Side-chain swaps in a minibinder against an HNH endonuclease

A single tyrosine is the only aromatic residue at this site on an HNH endonuclease from Bacteroidota. Around it lie strand, loop and helix residues, many of them nonpolar and a few charged. A 64-residue minibinder faces them with its second and third helices. All structures and binding effects here come from computation, not experiment.

Target: MPIDYNDYPPNFKSEIIPRILLRAGNCCELCKLDNGVTVYSVQLKIQDEDGRYKKKSIWFQMIGDALRIAKYNMELIKPVKVVIAIAHLDHDEKNWQVTDDRLTAMCQLCHLNYDAAEKYRRRQTGVYSRPLNQVKKTIDTNKHHL

Starting binder: MSMTLEEAYQLVLERVKGNPRKEREIRRVYEEAGEFFEETGIDDEEELESLKTLVKRVLLSIAN

This is the structural model for those sequences.
């Protein structure tokens, strides 16, 4: 029998998500942004230690703060609706025995940063040489895009 | 966009009529941008117009 049921327990949407969001006060537990509010994203080019430019998105709750930063190079300001998702701290979405303390309500930016840190850590431990679908939840990356 | 910021605001507000979330966000952007302009006291016409253009783009993005 393949281990490939759904990635999530049957009660995830009906019970777990509401319970974790209630615990979180309907906000990101890391940065405290409220679910459903609009923030203003400015993408800046930041020079790293090697002199290379990387693009980094900065979120501002107030348009004025975004304007203060964007005006120097007339960077675009993109309105973004905050969406709180429930993240698995262990990156094991198939573990239906997960307790609530292993789940975190995160906005998109915190979730992205958390996943990026995990991907970096796996590269440092030599996981880089393993099949792609074993390094992360890469079953989605092996789903074919047309 | 050649229209004034106020003209753009009224246009997008009418465009999203019946969508309370978008109406609220459009009003919030317009009000907060106005507070920013008053607070900073920017009197350079070229700089002010450029910043108003950025605000107009945000309003249009919310309305879409």

Every swap is in the binder. Each variant is built on and compared with the incumbent, the best design so far, which changes only when a variant beats it.

Q: In binder helix 2, Glu25 rests against target Thr38 and Glu32 against target Met62. How does E25F/E32L fare?

A: It ranks far worse, and no reliable complex emerges. Two charged residues become nonpolar together, so neither can be blamed alone.

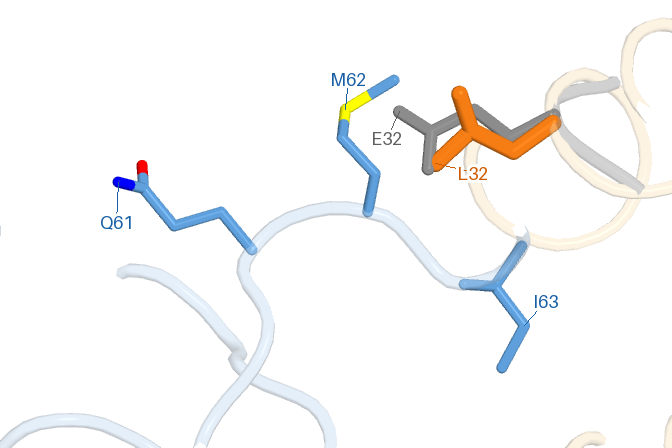
E32L overlaid on the earlier pose near target Gln61, Met62 and Ile63, with the old side chain gray, the new one orange and target residues blue. Each close-up shows one of several predicted models, with close polar atoms joined by dashes; the text counts only contacts that most of the models share.

Q: Binder Glu39 in helix 2 and Glu47 in helix 3 form salt bridges with target Arg68 and Lys71, respectively. What does E39D/E47Q do?

A: A large loss is predicted, with the binder's placement uncertain. Aspartate keeps the charge but shortens the reach, while glutamine keeps the reach but drops the charge, so both bridges may suffer.

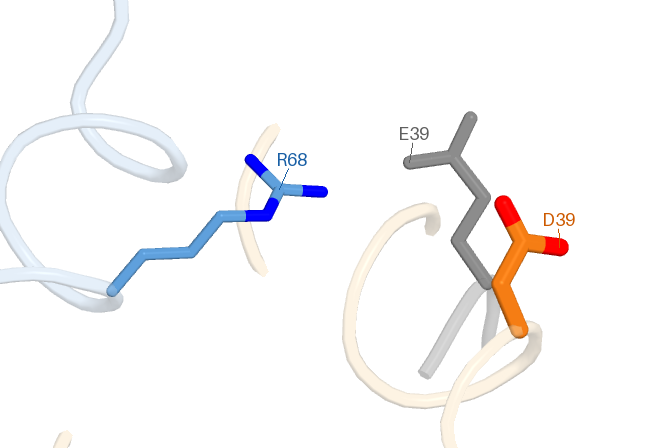
E39D overlaid on the earlier pose beside target Arg68.

Q: Binder Arg21, in helix 2, hydrogen-bonds to target Thr38 and lies against the like-charged Lys81. Binder Phe36, further along, covers target Gly64, Leu67 and Arg68. What about R21K/F36Q?

A: The pair is expected to hurt badly, and the model cannot settle on a complex. Lysine keeps the positive charge, whereas glutamine gives up a broad nonpolar ring, making the latter the likelier culprit.

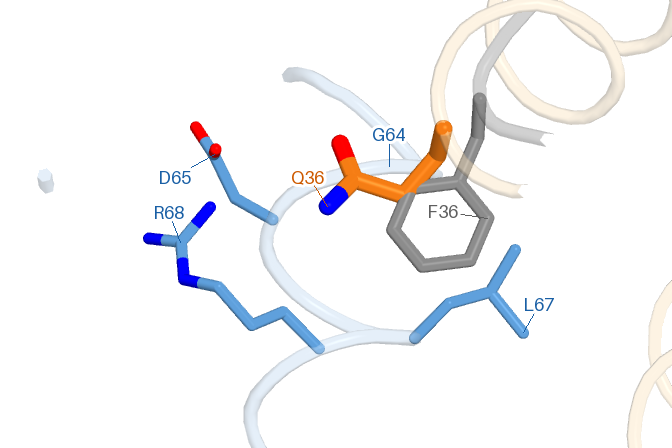
F36Q with target Gly64, Asp65, Leu67 and Arg68.

Q: E25T/E47L replaces the glutamate touching target Thr38 and the one bridging to target Lys71. What follows?

A: A predicted gain, and a new incumbent. Binder Thr25 still meets target Thr38, Leu47 only grazes target Lys71 and Met74, and binder Arg21 loses its bond to Thr38. These contacts do not explain the gain, but the Lys71 salt bridge is evidently dispensable here.

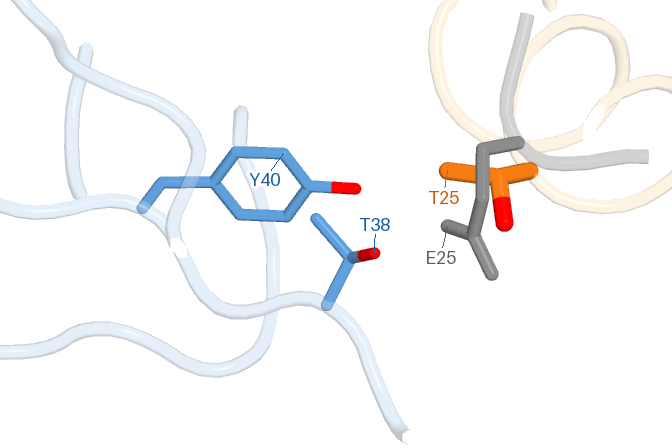
E25T with target Thr38 and Tyr40.

Q: In helix 3, binder Ser50 touches target Met74, while binder Leu60 has no lasting target contact. How does S50F/L60F rank?

A: Far worse, with no dependable binding mode. Either ring could be responsible, since even a residue away from the interface may disturb the binder's own fold.

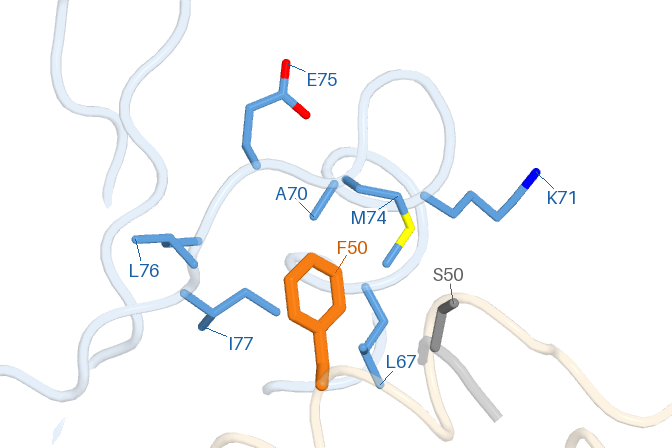
S50F overlaid on the earlier pose near target Lys71, Met74, Glu75 and Leu76.

Q: Also in helix 3, binder Leu54 contacts target Met74 and Leu76, and binder Val58 nestles among target Tyr40, Ile63, Ile77 and Pro79. What is the effect of L54Q/V58A?

A: It is predicted to be strongly deleterious. Gln54 hydrogen-bonds to the backbone of target Glu75 and Ile77 and still touches Leu76, but Ala58 merely brushes Ile63 and Pro79. Underfilling that nonpolar hollow probably costs more than the new bonds return.

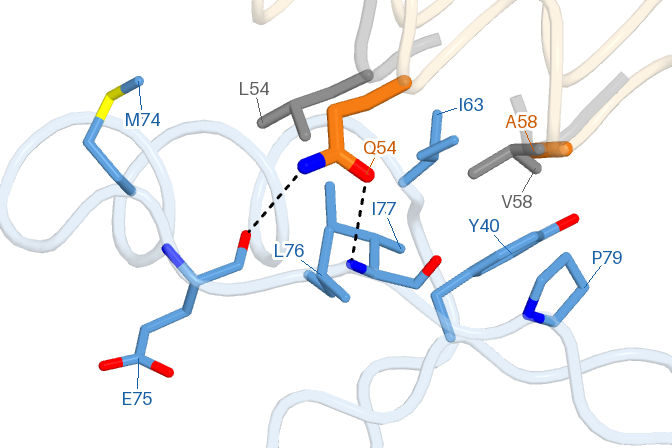
L54Q/V58A with target Tyr40, Ile63, Glu75, Leu76, Ile77 and Pro79.

Q: Binder Phe36 lies across target Gly64, Leu67 and Arg68, and binder Arg57, in helix 3, skims target Leu76. What happens with F36G/R57I?

A: The variant ranks far worse and finds no trustworthy placement. Glycine removes the whole ring and tends to destabilize helices, either of which could account for this.

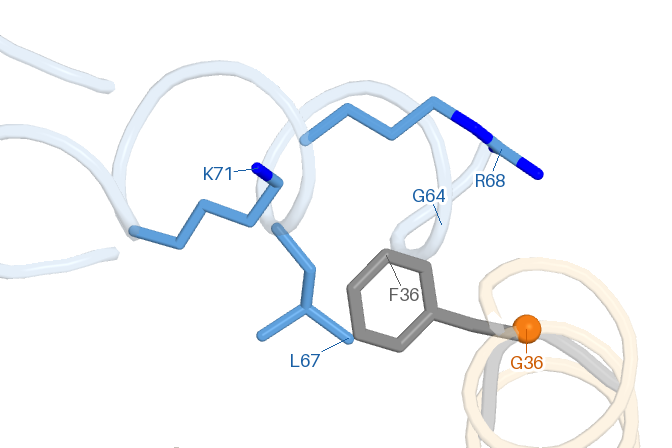
F36G overlaid on the earlier pose near target Gly64, Leu67, Arg68 and Lys71.

Q: S50M/R57V alters the serine next to target Met74 and the arginine at the edge of target Leu76. Does it help or hurt?

A: It is expected to hurt. Met50 touches target Met74, but binder Leu51 and Leu54 no longer do, and Val57 makes no stable contact. Although binder Leu47 now leans on target Lys71, the methionine may simply displace its neighbors from Met74.

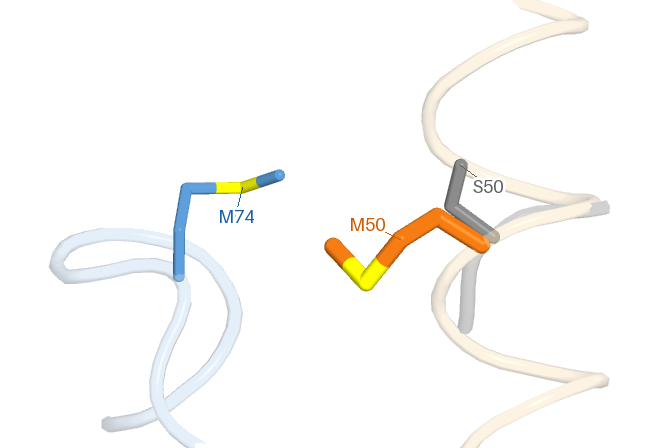
S50M with target Met74.

Q: Binder Arg21 now touches target Gly36 and bonds to its backbone, still near Lys81, and binder Glu39 pairs with target Arg68. How does R21H/E39A do?

A: The prediction is a heavy loss, without a credible complex. Alanine cannot form the salt bridge, and histidine may fall short of Gly36.

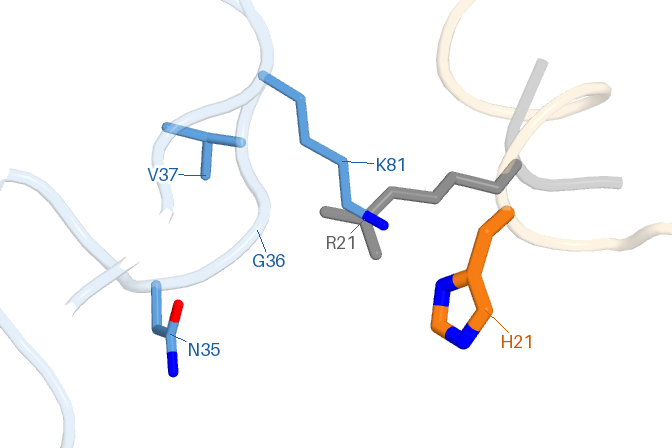
R21H with target Asn35, Gly36, Val37 and Lys81.

Q: Binder Val29, in helix 2, sits against target Tyr40, and binder Phe36 against target Gly64, Leu67 and Arg68. What comes of V29F/F36Y?

A: It ranks much worse, and the docking is unresolved. Both swaps add bulk, so crowding is plausible, whether from a ring at 29 or a hydroxyl at 36.

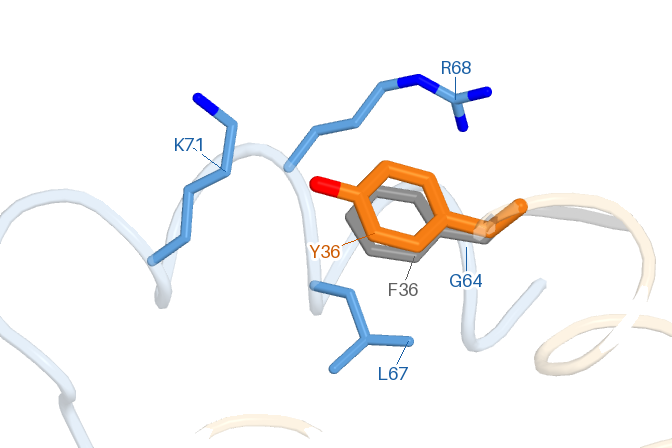
F36Y overlaid on the earlier pose near target Gly64, Leu67, Arg68 and Lys71.

Q: R21Y/S61H changes the arginine bonded to target Gly36 and the helix 3 serine touching target Pro79. What is the result?

A: A large predicted loss. Tyr21 hydrogen-bonds to target Thr38 and His61 keeps the Pro79 contact, yet binder Ser50, Leu51 and Leu54 all lose target Met74. The larger residues may shift helix 3 away from that loop.

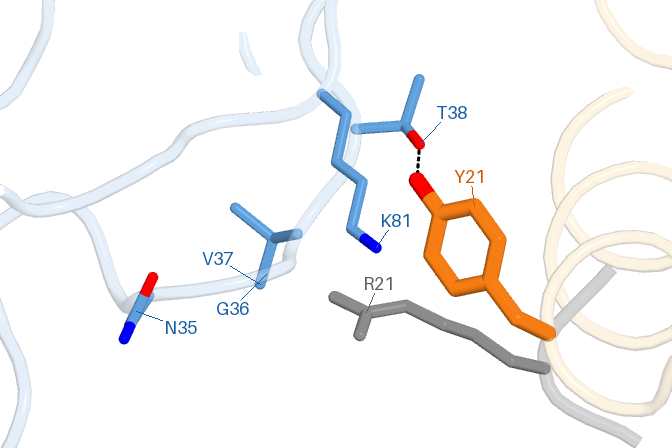
R21Y with target Gly36, Thr38 and Lys81.

Q: Binder Phe36 and Glu39 both engage target Arg68, one by contact and one by charge. Where does F36V/E39R rank?

A: Far below the incumbent, with no convincing arrangement of the chains. Valine offers less surface, and a binder arginine would be expected to repel target Arg68.

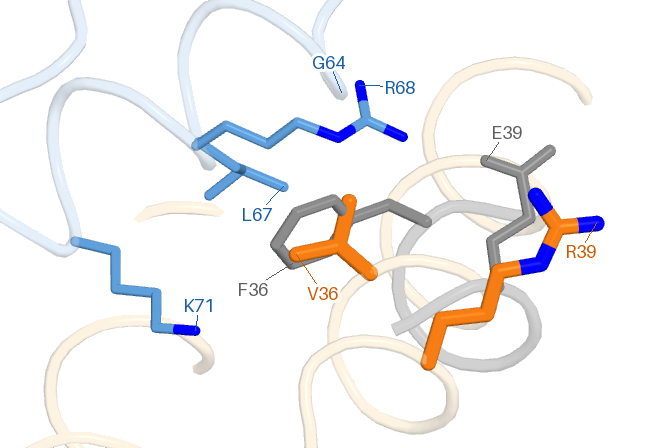
F36V/E39R with target Gly64, Leu67, Arg68 and Lys71.

Q: Binder Ala33, in helix 2, lightly touches target Ile63 and Leu67, and binder Glu39 bridges to target Arg68. What about A33P/E39L?

A: This is predicted to be highly deleterious, and the complex is poorly defined. Proline interrupts a helix's backbone hydrogen bonds, and leucine offers Arg68 no countercharge.

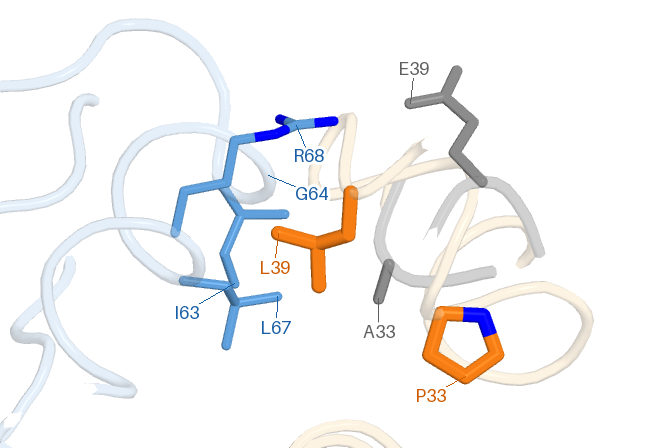
A33P/E39L overlaid on the earlier pose near target Ile63, Gly64, Leu67 and Arg68.

Q: R21V/V29W replaces the binder residues contacting target Gly36 and Tyr40, respectively. How does it fare?

A: It is expected to hurt greatly, leaving the binder without a clear position. Valine's side chain cannot hydrogen-bond to Gly36, and tryptophan, like phenylalanine earlier, may be too big beside Tyr40.

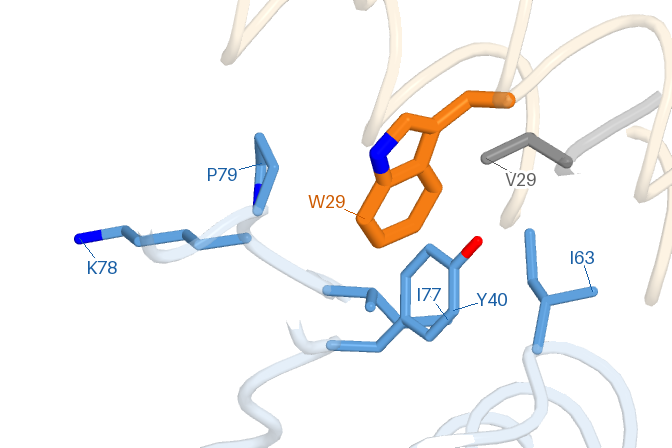
V29W with target Tyr40, Ile63, Ile77 and Pro79.

Q: F36L/E39L puts leucines in place of the ring over target Leu67 and the acid paired with target Arg68. What is predicted?

A: A steep loss, with no reliable complex. Nonpolar character alone seems insufficient here, though the missing ring and missing charge cannot be separated.

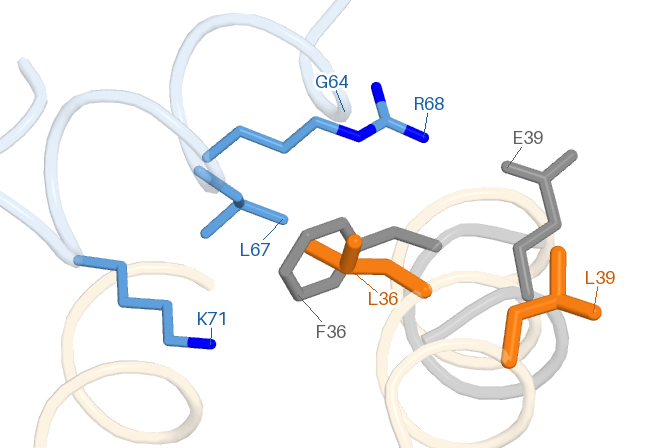
F36L/E39L with target Gly64, Leu67, Arg68 and Lys71.

Q: What does F36E/R57K do, given that binder Phe36 covers target Gly64, Leu67 and Arg68 and binder Arg57 just reaches target Leu76?

A: It ranks far worse, and the interface is uncertain. The lysine swap is conservative, so suspicion falls on Glu36, which might attract target Arg68 but would put a charge against Leu67.

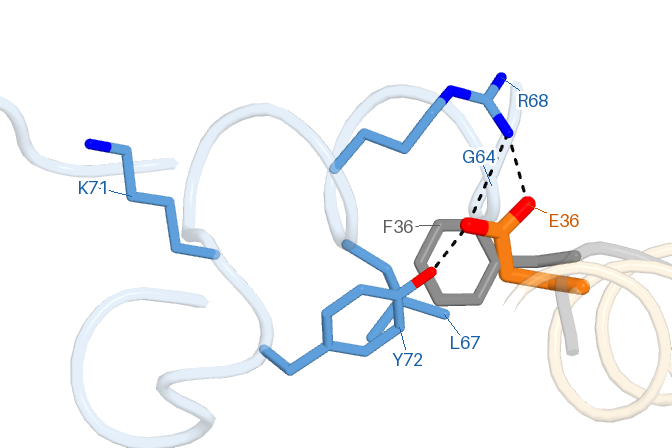
F36E with target Gly64, Leu67, Arg68, Lys71 and Tyr72.

Q: Binder Glu32 touches target Met62 and bonds to the Ile63 backbone, while binder Leu54 meets target Met74 and Leu76. How does E32A/L54F compare?

A: It brings a large predicted loss and no settled binding mode. Alanine forfeits the hydrogen bond, and phenylalanine may crowd the target loop.

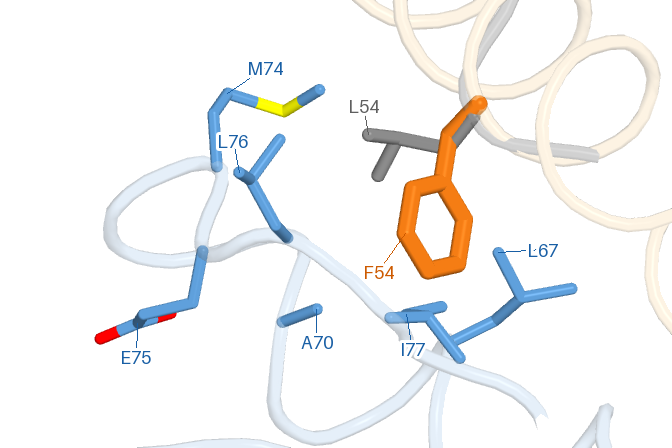
L54F overlaid on the earlier pose near target Leu67, Met74, Leu76 and Ile77.

Q: Binder Ser50 touches target Met74, and binder Leu54 touches both Met74 and Leu76. How does S50F/L54N compare?

A: It is predicted to be beneficial and becomes the incumbent. Phe50 spreads over target Met74, Glu75 and Leu76, while Asn54 hydrogen-bonds to the backbone of Glu75 and Ile77 and touches Leu76 and Ile77. Binder Leu47 and Leu51 gain contact with target Lys71 and Leu67, respectively, though binder Phe36 loses Gly64 and Leu51 loses Met74.

The ring seems to cover the loop's side chains while the amide satisfies its backbone. Neither swap earns sole credit: Phe50 ranked far worse when paired with L60F, and Gln54 made similar bonds in a losing variant that also shrank Val58.

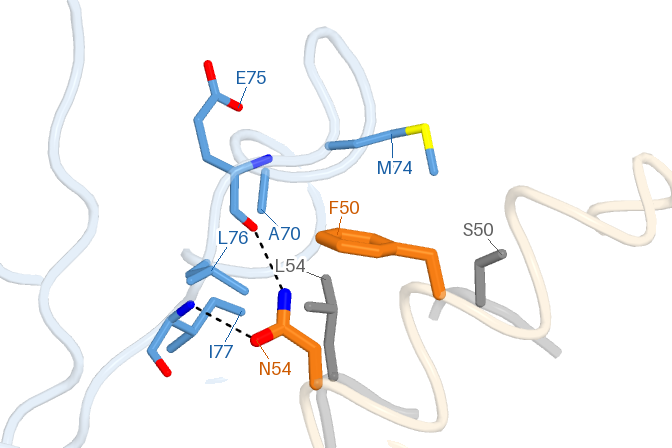
S50F/L54N with target Ala70, Met74, Glu75, Leu76 and Ile77.

Q: Binder Phe50 spans target Met74, Glu75 and Leu76, and its helix 3 neighbor Leu51 contacts target Leu67 and Lys71. What does F50M/L51Q do?

A: It ranks worse. Met50 reaches only target Met74, and binder Asn54 loses Leu76. Gln51 bonds to the backbone of target Leu67 and still touches Lys71, but that probably does not repay the lost nonpolar coverage.

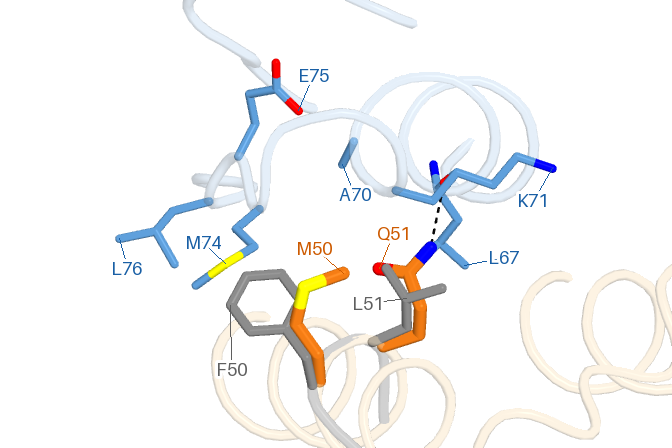
F50M/L51Q with target Leu67, Lys71, Met74, Glu75 and Leu76.

The best design overall carries E25T/E47L/S50F/L54N. It ranks better than the start, and its interface is predicted with confidence.

Final binder: MSMTLEEAYQLVLERVKGNPRKERTIRRVYEEAGEFFEETGIDDEELLEFLKTNVKRVLLSIAN

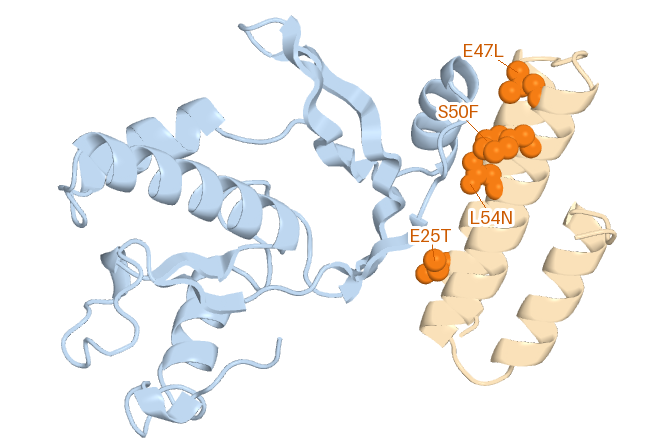
The final complex, with the target pale blue, the binder pale orange and side chains that differ from the start as orange spheres.

Because swaps always came in pairs, the preferences of single positions are inferences. Along binder helix 2, the predictions favor phenylalanine at 36 against target Leu67, Arg68 and Lys71, and glutamate at 39 to pair with Arg68. Every variant altering either ranked far worse. They also favor a compact valine at 29 beside target Tyr40 and Ile63, and glutamate at 32 for the Ile63 backbone. Threonine at 25 is accommodated beside target Thr38, and no variant replacing binder Arg21 improved on it.

Along helix 3, the predictions favor an aromatic ring at 50 together with a short amide at 54, serving the side chains and backbone of the target's Met74 to Ile77 loop. Leucines at 47 and 51 and valine at 55 cover target Lys71 and Leu67, valine at 58 fills the hollow between target Tyr40, Ile63, Ile77 and Pro79, and binder Ser61 and Ile62 flank Pro79. The predictions argue against large rings at 29 or 54, shrinking 58, proline or glycine within helix 2, removing or reversing the charge facing Arg68, and trading broad nonpolar contact for a hydrogen bond without covering the surface left bare.